The site posed a mixed chemical problem: a binder had to cover exposed aromatic and aliphatic side chains while accommodating the carboxylates scattered among them, which are costly to strip of water. It lay on a molybdenum ABC transporter ATP-binding protein from Alcaligenaceae, and the binder was a nanobody.

Target sequence: MKNKPLAVIVFEDDGNEAVMTMWNAVAAMKQRQLRVGGLLNKKDAAGGYIGEVICSVNDDREYTILVSRGAGASGCRLDSVALAESSEVPREALDQGVDVLVINKFGVAEAEGNGLLAEMTRAASEGVPVLAAVHQKYADAWRSYSGDLGVELFPMVEEVMAWLDAQLAED

Starting nanobody: EVQLVESGGGLVQPGGSLTLSCAASGFTISTFFLAWYRQAPGKKRELVAYISPRGNSDYMKSVKGRFTISRDNAKNSVYLQMNSLRAEDTAVYYCAARNGATGSSYWGQGTLVTVSS

Folding the sequences together gives this model.
């Protein structure tokens, strides 16, 4: 039977719905006593999320991965060093054993073969399901990377949990 | 032998209504996520609406409040009620079914909806 351990929520907008769906899915996974590890964008006090900051789903570790270009400048750039440092979180989760790994996004770094791609690949090779989000502009890169191991999900907790149940079921 | 067959497309005036139907054969829809997509000439196929096995649904912003997706598991069918149609809704509409666990997708052949002013 074919296995689909690499799942993404594809989005075309700012990604708020996708990130919120992933956080709600993490809550549902934990409610079921599943061991969840990984990184998601930090929620703000207003119920949205902070795109610049990713955090561990299990503890208070945070990484600022988008950096302002300075006073008076607009826009942000990816801090590839901070993103690489954040890899300790999924790596430790895999070392300790988890039922599912969440990665905030398959983005430009991952599309270029960097970022958190190694941790996603390791998880899949060890039989650990991976959930991430991907903006449509990187969807072709995602399909090329994931091949037959990949699946694209609607931004619905119900579909995420159905996918996860199938991956964790004994064949 | 798996098929999704759309029907109900046609020509309609702006402000009018149409109901699209999609009948499944060769599998049962009860555990599938169902969706309607559309593709206008020269544009990418876009997700219009989707509905879970439990009946939870959502819509793209431009059709929310005008379109309603529904499923009838007993008839093995999914529907799209389209109201207050606009010229921008002109497209080929496709029915899709997805097994969330396997990622397998089934697609219909499409039905043309033309909204002519």
């Amino acid at each position: 039977m074919k296995n689909k351990p690499l799942a993404v929520i594809v989005f075309e907008d700012d990604g708020n719905e996708a990130v919120m769906t992933m956080w709600n899915a993490v809550a549902a996974m934990k409610q079921r006593q599943l061991r969840v590890g990984g990184l998601l964008n930090k929620k703000d006090a207003a119920g949205g999320y902070i795109g610049e900051v990713i955090c561990s789903v299990n503890d208070d570790r945070e990484y600022t991965i988008l950096v302002s270009r300075g006073a008076g400048a607009s826009g942000c750039r990816l801090d590839s060093v901070a993103l690489a440092e954040s890899s300790e979180v999924p790596r430790e989760a895999l070392d300790q054993g988890v039922d599912v790994l969440v990665i905030n996004k398959f983005g430009v770094a991952e599309a270029e073969g960097n970022g958190l791609l190694a941790e996603m690949t390791r998880a899949a090779s060890e039989g650990v399901p991976v959930l991430a989000a991907v903006h449509q502009k990187y969807a072709d890169a995602w399909r090329s990377y994931s091949g037959d191991l990949g699946v694209e999900l609607f931004p619905m907790v119900e579909e995420v949990m159905a996918w996860l149940d199938a991956q964790l079921a004994e064949d | 032998e798996v098929q999704l067959v759309e029907s109900g497309g046609g020509l309609v005036q702006p402000g009018g209504s149409l109901t699209l139907s999609c009948a499944a054969s060769g599998f049962t829809i009860s555990t599938f996520f169902l969706a309607w997509y559309r593709q206008a000439p020269g544009k990418k196929r876009e997700l219009v609406a989707y509905i879970s096995p439990r009946g939870n649904s959502d819509y793209m912003k431009s059709v929310k409040g005008r379109f309603t997706i529904s499923r009838d598991n007993a008839k093995n069918s999914v529907y799209l009620q389209m109201n207050s149609l606009r010229a921008e809704d002109t497209a080929v509409y496709y029915c899709a079914a997805r097994n969330g666990a396997t990622g397998s997708s089934y697609w219909g052949q499409g039905t043309l909806v033309t909204v002519s002013s």

All structures were predicted, and each outcome came from comparing computed interfaces, with nothing measured. Residues are numbered sequentially along each chain, without an antibody numbering scheme.

At the start, the binder's F33, A35, L47, Y50 and R98 surrounded F154 in a target loop, while its R54 and R98 formed salt bridges with E158 and E159, respectively, in the adjoining helix. Each mutant was made from, and compared with, the best design so far, called the incumbent.

## Mutant 1: F33Y

Given F33Y, the nanobody was predicted to bind far worse. In CDR1, F33 had rested against the target's F154, M156, E158 and E159, whereas the tyrosine mutant could not be placed reliably. The added hydroxyl may have been hard to accommodate in such close quarters. The starting design stayed.

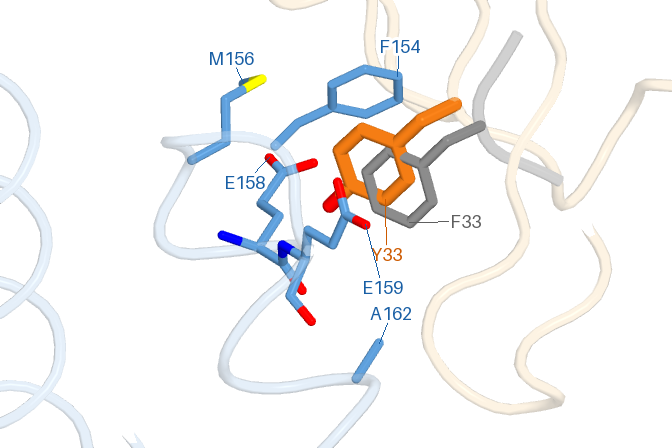
F33Y beside target F154, M156, E158, E159 and A162, with the old side chain gray, the new one orange and target residues blue. Only one of the repeated predictions is pictured each time, with dashes for its possible hydrogen bonds; a bond that most other predictions lack is treated as absent in the text.

## Mutant 2: F33R

For F33R, binding was expected to fall steeply. Arginine could in principle have paired with the target's nearby glutamates, but no dependable binding geometry emerged. Its charge apparently could not make up for losing a flat, nonpolar ring against target F154 and M156, and the mutation was dropped.

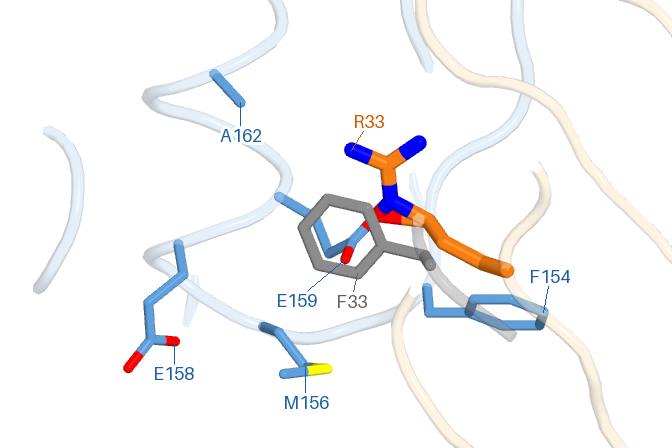
F33R with target F154, M156, E158, E159 and A162.

## Mutant 3: S52E+P53K

Modelled with the target, S52E+P53K seemed a far weaker binder and was discarded. In CDR2, S52 had touched target M156 and hydrogen-bonded to E158, which the binder's P53 only grazed. The mutant's placement was uncertain. Glutamate may have repelled E158, or losing proline may have loosened the loop, but the two effects were not separated.

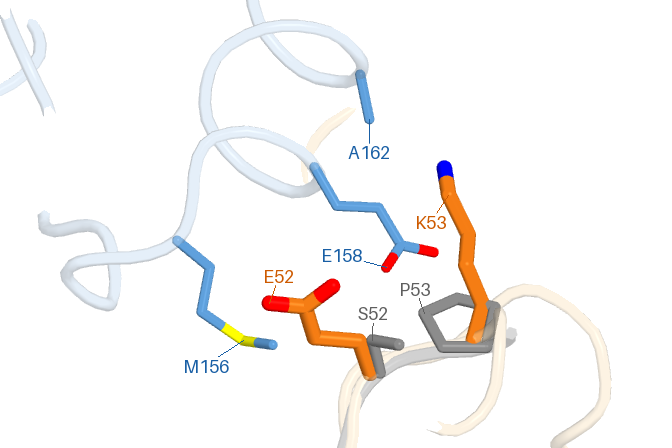
S52E+P53K laid onto the earlier design's pose, with target M156, E158 and A162.

## Mutant 4: D58I

Against the incumbent, D58I bound far more weakly in the prediction. The CDR2 residue D58 had sat near target E17, so the mutation removed a pairing of like charges, yet it left no trustworthy model of the complex. The contacts did not explain this result, and the starting design remained.

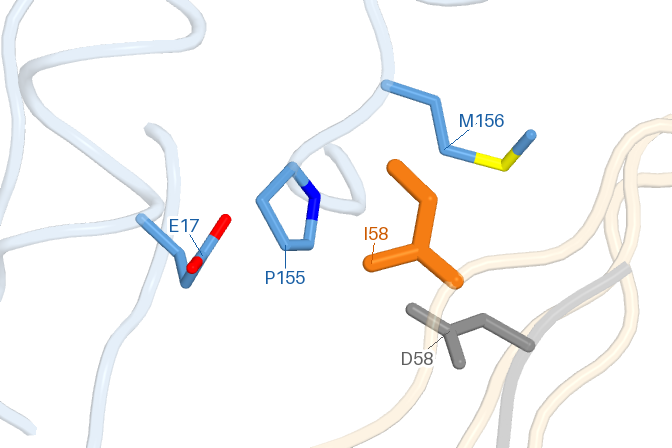
D58I near target E17, P155 and M156.

## Mutant 5: G100A

The G100A mutant was predicted to bind more strongly than the incumbent. Glycine in CDR3 had scarcely reached the target's E159 and W163, whereas alanine settled against both, and the binder's R98 gained contact with target L153. The methyl group probably filled some empty space beside the helix. This mutant became the incumbent.

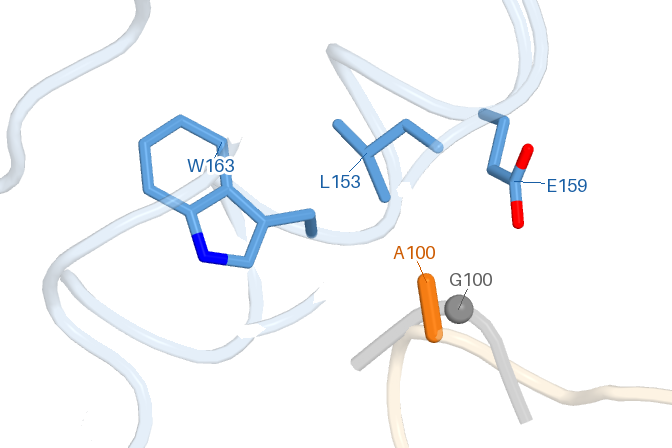
G100A with target L153, E159 and W163.

## Mutant 6: D58G+S104D

With D58G+S104D, the nanobody was expected to bind better. G58 made no lasting target contact, nor did CDR3 position 104 before or after. However, the like-charge pairing with target E17 disappeared, and the binder's Y50 gained a hydrogen bond to that glutamate.

Charge relief alone was an insufficient explanation, since D58I had also removed the charge. Glycine's small size or flexibility may have mattered, or S104D may have contributed. Both mutations were carried forward alongside G100A.

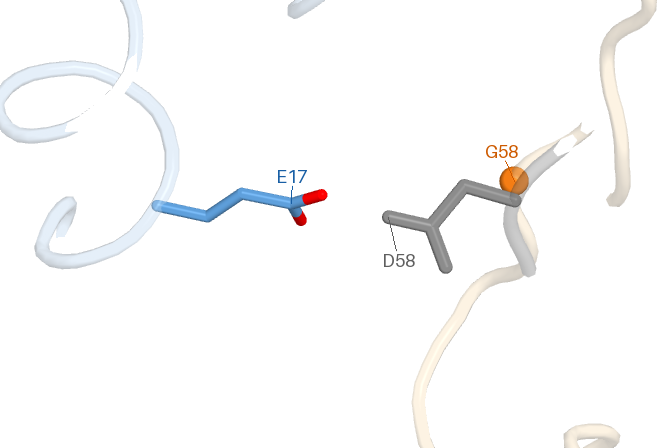
D58G beside target E17.

## Mutant 7: F33L+S52D

For F33L+S52D, computed binding dropped sharply, and the complex had no well-defined arrangement. Leucine kept position 33 nonpolar but lacked the ring that had met target F154 and M156. Aspartate put a negative charge where serine had hydrogen-bonded to target E158. Either could have been responsible, and neither was kept.

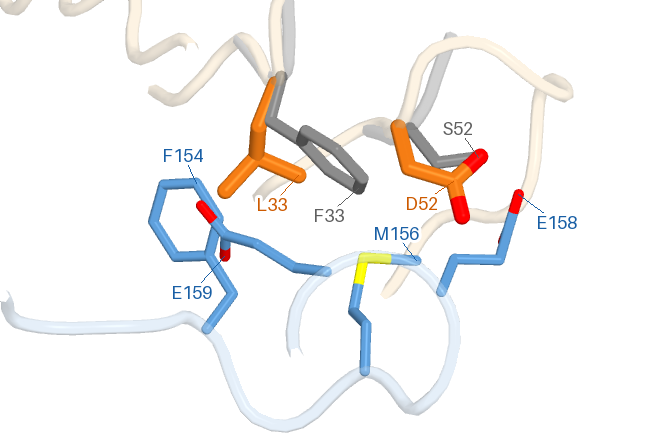
F33L+S52D laid onto the earlier design's pose, with target F154, M156, E158 and E159.

## Mutant 8: F33Y

F33Y, now modelled on the updated incumbent, again seemed a far weaker binder. This time its contacts could be read: tyrosine retained phenylalanine's partners and added a hydrogen bond to the backbone of target E159. Elsewhere, binder K44 lost a salt bridge with target D140, and binder R54 lost its packing against E158. Accommodating the hydroxyl may have shifted the interface at a cost greater than the new bond repaid. F33 stayed.

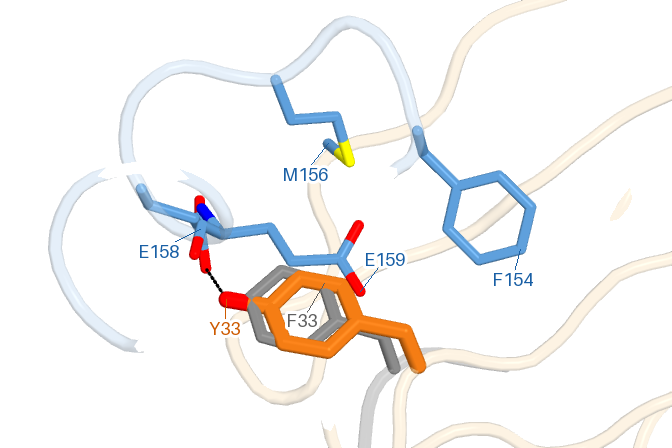
F33Y among target F154, M156, E158 and E159.

## Mutant 9: L34H+Y50N

Compared with the incumbent, L34H+Y50N had much weaker predicted binding and was set aside. In CDR2, asparagine still touched target F154 and M156 but lost tyrosine's contact with P155 and its hydrogen bond to E17. CDR1 position 34 only brushed F154 with either side chain.

The framework contacts also shifted. Binder L47 traded F154 for P155 and lost a backbone hydrogen bond to target E12, while K44 lost its salt bridge. New contacts from binder F33 to A162 and Y37 to F154 evidently did not compensate. Asparagine's shorter reach was a plausible cause, although histidine at a normally inward-facing position could also have disturbed the nanobody.

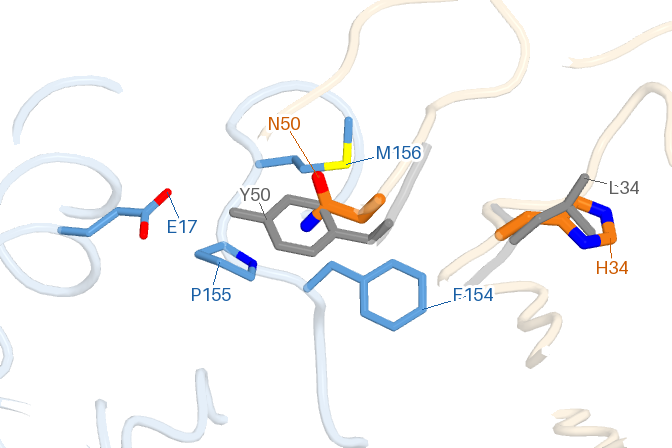
L34H+Y50N with target E17, F154, P155 and M156.

## Mutant 10: G103R

The G103R mutant was expected to show weaker binding than the incumbent. Glycine in CDR3 had made only glancing contact with target M1. Arginine lay against M1 and K4, but brought its positive charge close to that lysine. Repulsion may have outweighed the extra packing, and glycine was retained.

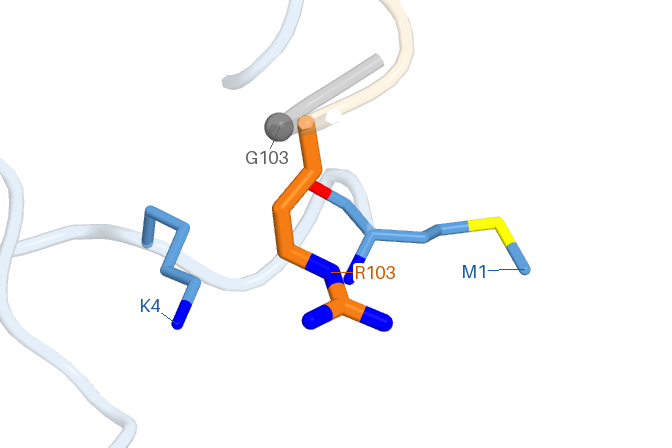
G103R beside target M1 and K4.

## Mutant 11: R98Y+T102A

Given R98Y+T102A, the nanobody was predicted to bind far worse, with no reliable position on the target. In CDR3, R98 had hydrogen-bonded to the backbone of target E152, leaned on L153 and F154, and formed a salt bridge with E159, which tyrosine could not reproduce. T102 had merely skimmed target M1. Losing arginine was thus the likelier cause, though it was not tested alone. The incumbent stood.

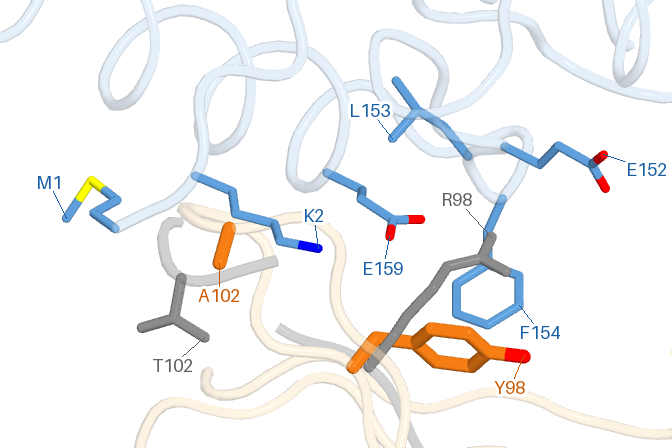
R98Y+T102A with target M1, K2, E152, L153, F154 and E159.

## Mutant 12: F33H+D104S

For F33H+D104S, the prediction was a large fall in binding, and no convincing complex formed. Histidine offered target F154 and M156 a smaller, more polar ring, while D104S reverted a residue with no persistent target contact. Earlier results pointed toward position 33, but an effect of the reversion could not be excluded. Both mutations were dropped.

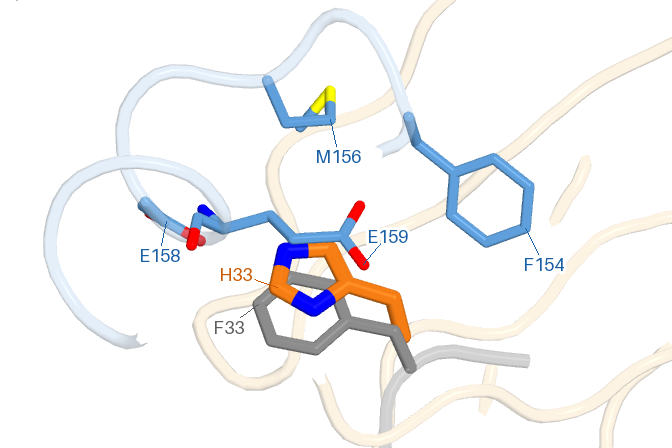
F33H with target F154, M156, E158 and E159.

## Mutant 13: A100W

In the modelled complex, A100W appeared to be a far stronger binder. The incumbent's alanine had touched only target W163. Tryptophan spread across M1, the strand residues V151 and L153, and the helix residues E159, A162, W163 and A166. It also hydrogen-bonded to E159 and made a backbone-to-backbone hydrogen bond with M1.

The large indole probably filled a mostly nonpolar hollow between strand and helix that alanine had only begun to occupy. Binder F33 also gained contact with target A162, and R98 with M1. These gains apparently outweighed the loss of hydrogen bonds from binder L47 and Y50 to target E12 and E17, and the approach of binder K44 to the positive target residue R143. This mutant became the incumbent.

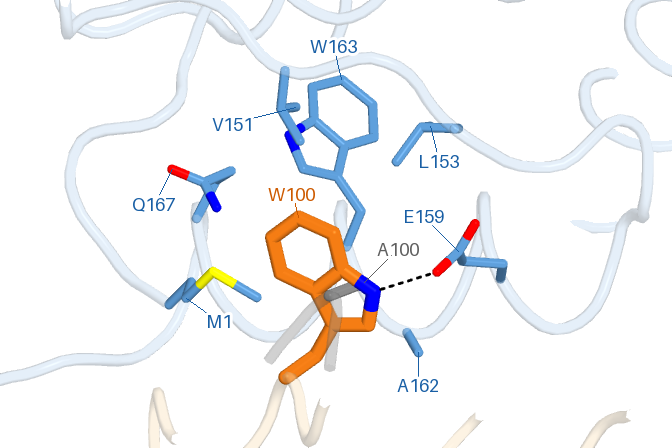
A100W with target M1, V151, L153, E159, A162, W163 and Q167.

## Mutant 14: A35Y

Set against the new incumbent, A35Y was computed to bind far more weakly. Like alanine, the CDR1 tyrosine touched target F154, and it added a hydrogen bond to E159. However, binder F33 lost contact with F154, Y50 lost P155, and R98 lost its bond to the E152 backbone. Bulk in this already occupied region seemed to displace its neighbours, so alanine stayed.

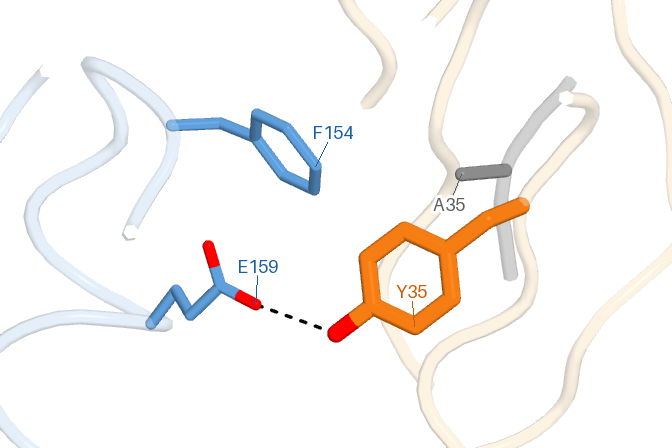
A35Y beside target F154 and E159.

## Mutant 15: F33K

The F33K mutant was expected to show far weaker binding than the incumbent and was not kept. F33 had by then contacted target F154, M156, E158, E159 and A162, while the lysine mutant could not be positioned with confidence. As with arginine, a flexible cation seemed a poor substitute for the ring, despite the acidic surroundings.

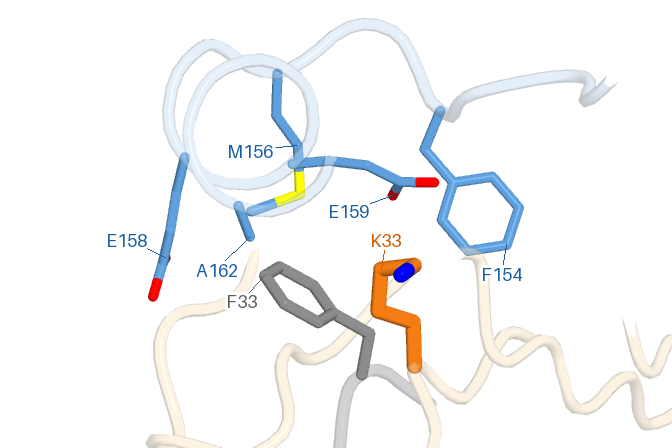
F33K with target F154, M156, E158, E159 and A162.

## What the target wanted

The best design overall was mutant 13, which differed from the start by D58G+G100W+S104D. Its interface was modelled with confidence, and its predicted binding was far better than the starting nanobody's.

Final nanobody: EVQLVESGGGLVQPGGSLTLSCAASGFTISTFFLAWYRQAPGKKRELVAYISPRGNSGYMKSVKGRFTISRDNAKNSVYLQMNSLRAEDTAVYYCAARNWATGDSYWGQGTLVTVSS

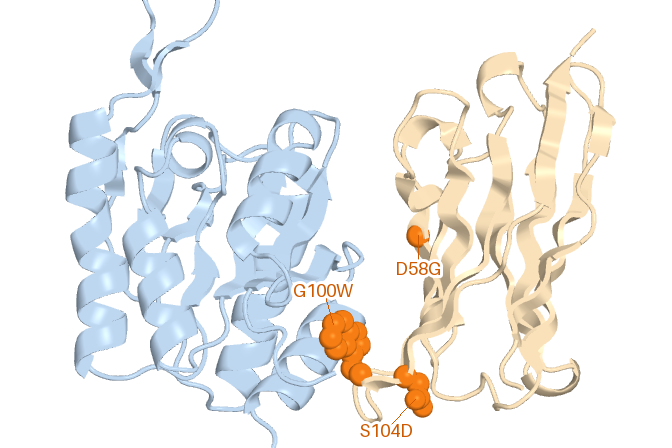
The whole final complex, with the target pale blue, the binder pale orange and side chains that differ from the start as orange spheres.

The predictions favored a binder that covered two neighbouring nonpolar patches. Around target F154 and M156, they preferred phenylalanine at binder position 33 and a small residue at 35, supported by L47 and Y50. Between the target's strand and helix, near L153 and W163, they preferred a large aromatic at binder position 100, where tryptophan surpassed alanine and alanine surpassed glycine.

Polar partners completed the favored interface: binder R98 engaged target E159 and the E152 backbone, while the neutral S52 and N56 hydrogen-bonded to target E158. Support for R98, S52 and Y50 came from their contacts and from double mutants, and the benefit of G58 and D104 was seen only as a pair.

The predictions disfavored every tested replacement of binder F33, tyrosine at 35, isoleucine at 58, arginine at 103 beside target K4 and, less certainly, an acid at 52 beside target E158. Added bulk and hydrogen bonds were favored where there seemed to be room for them and the packing around target F154 stayed intact.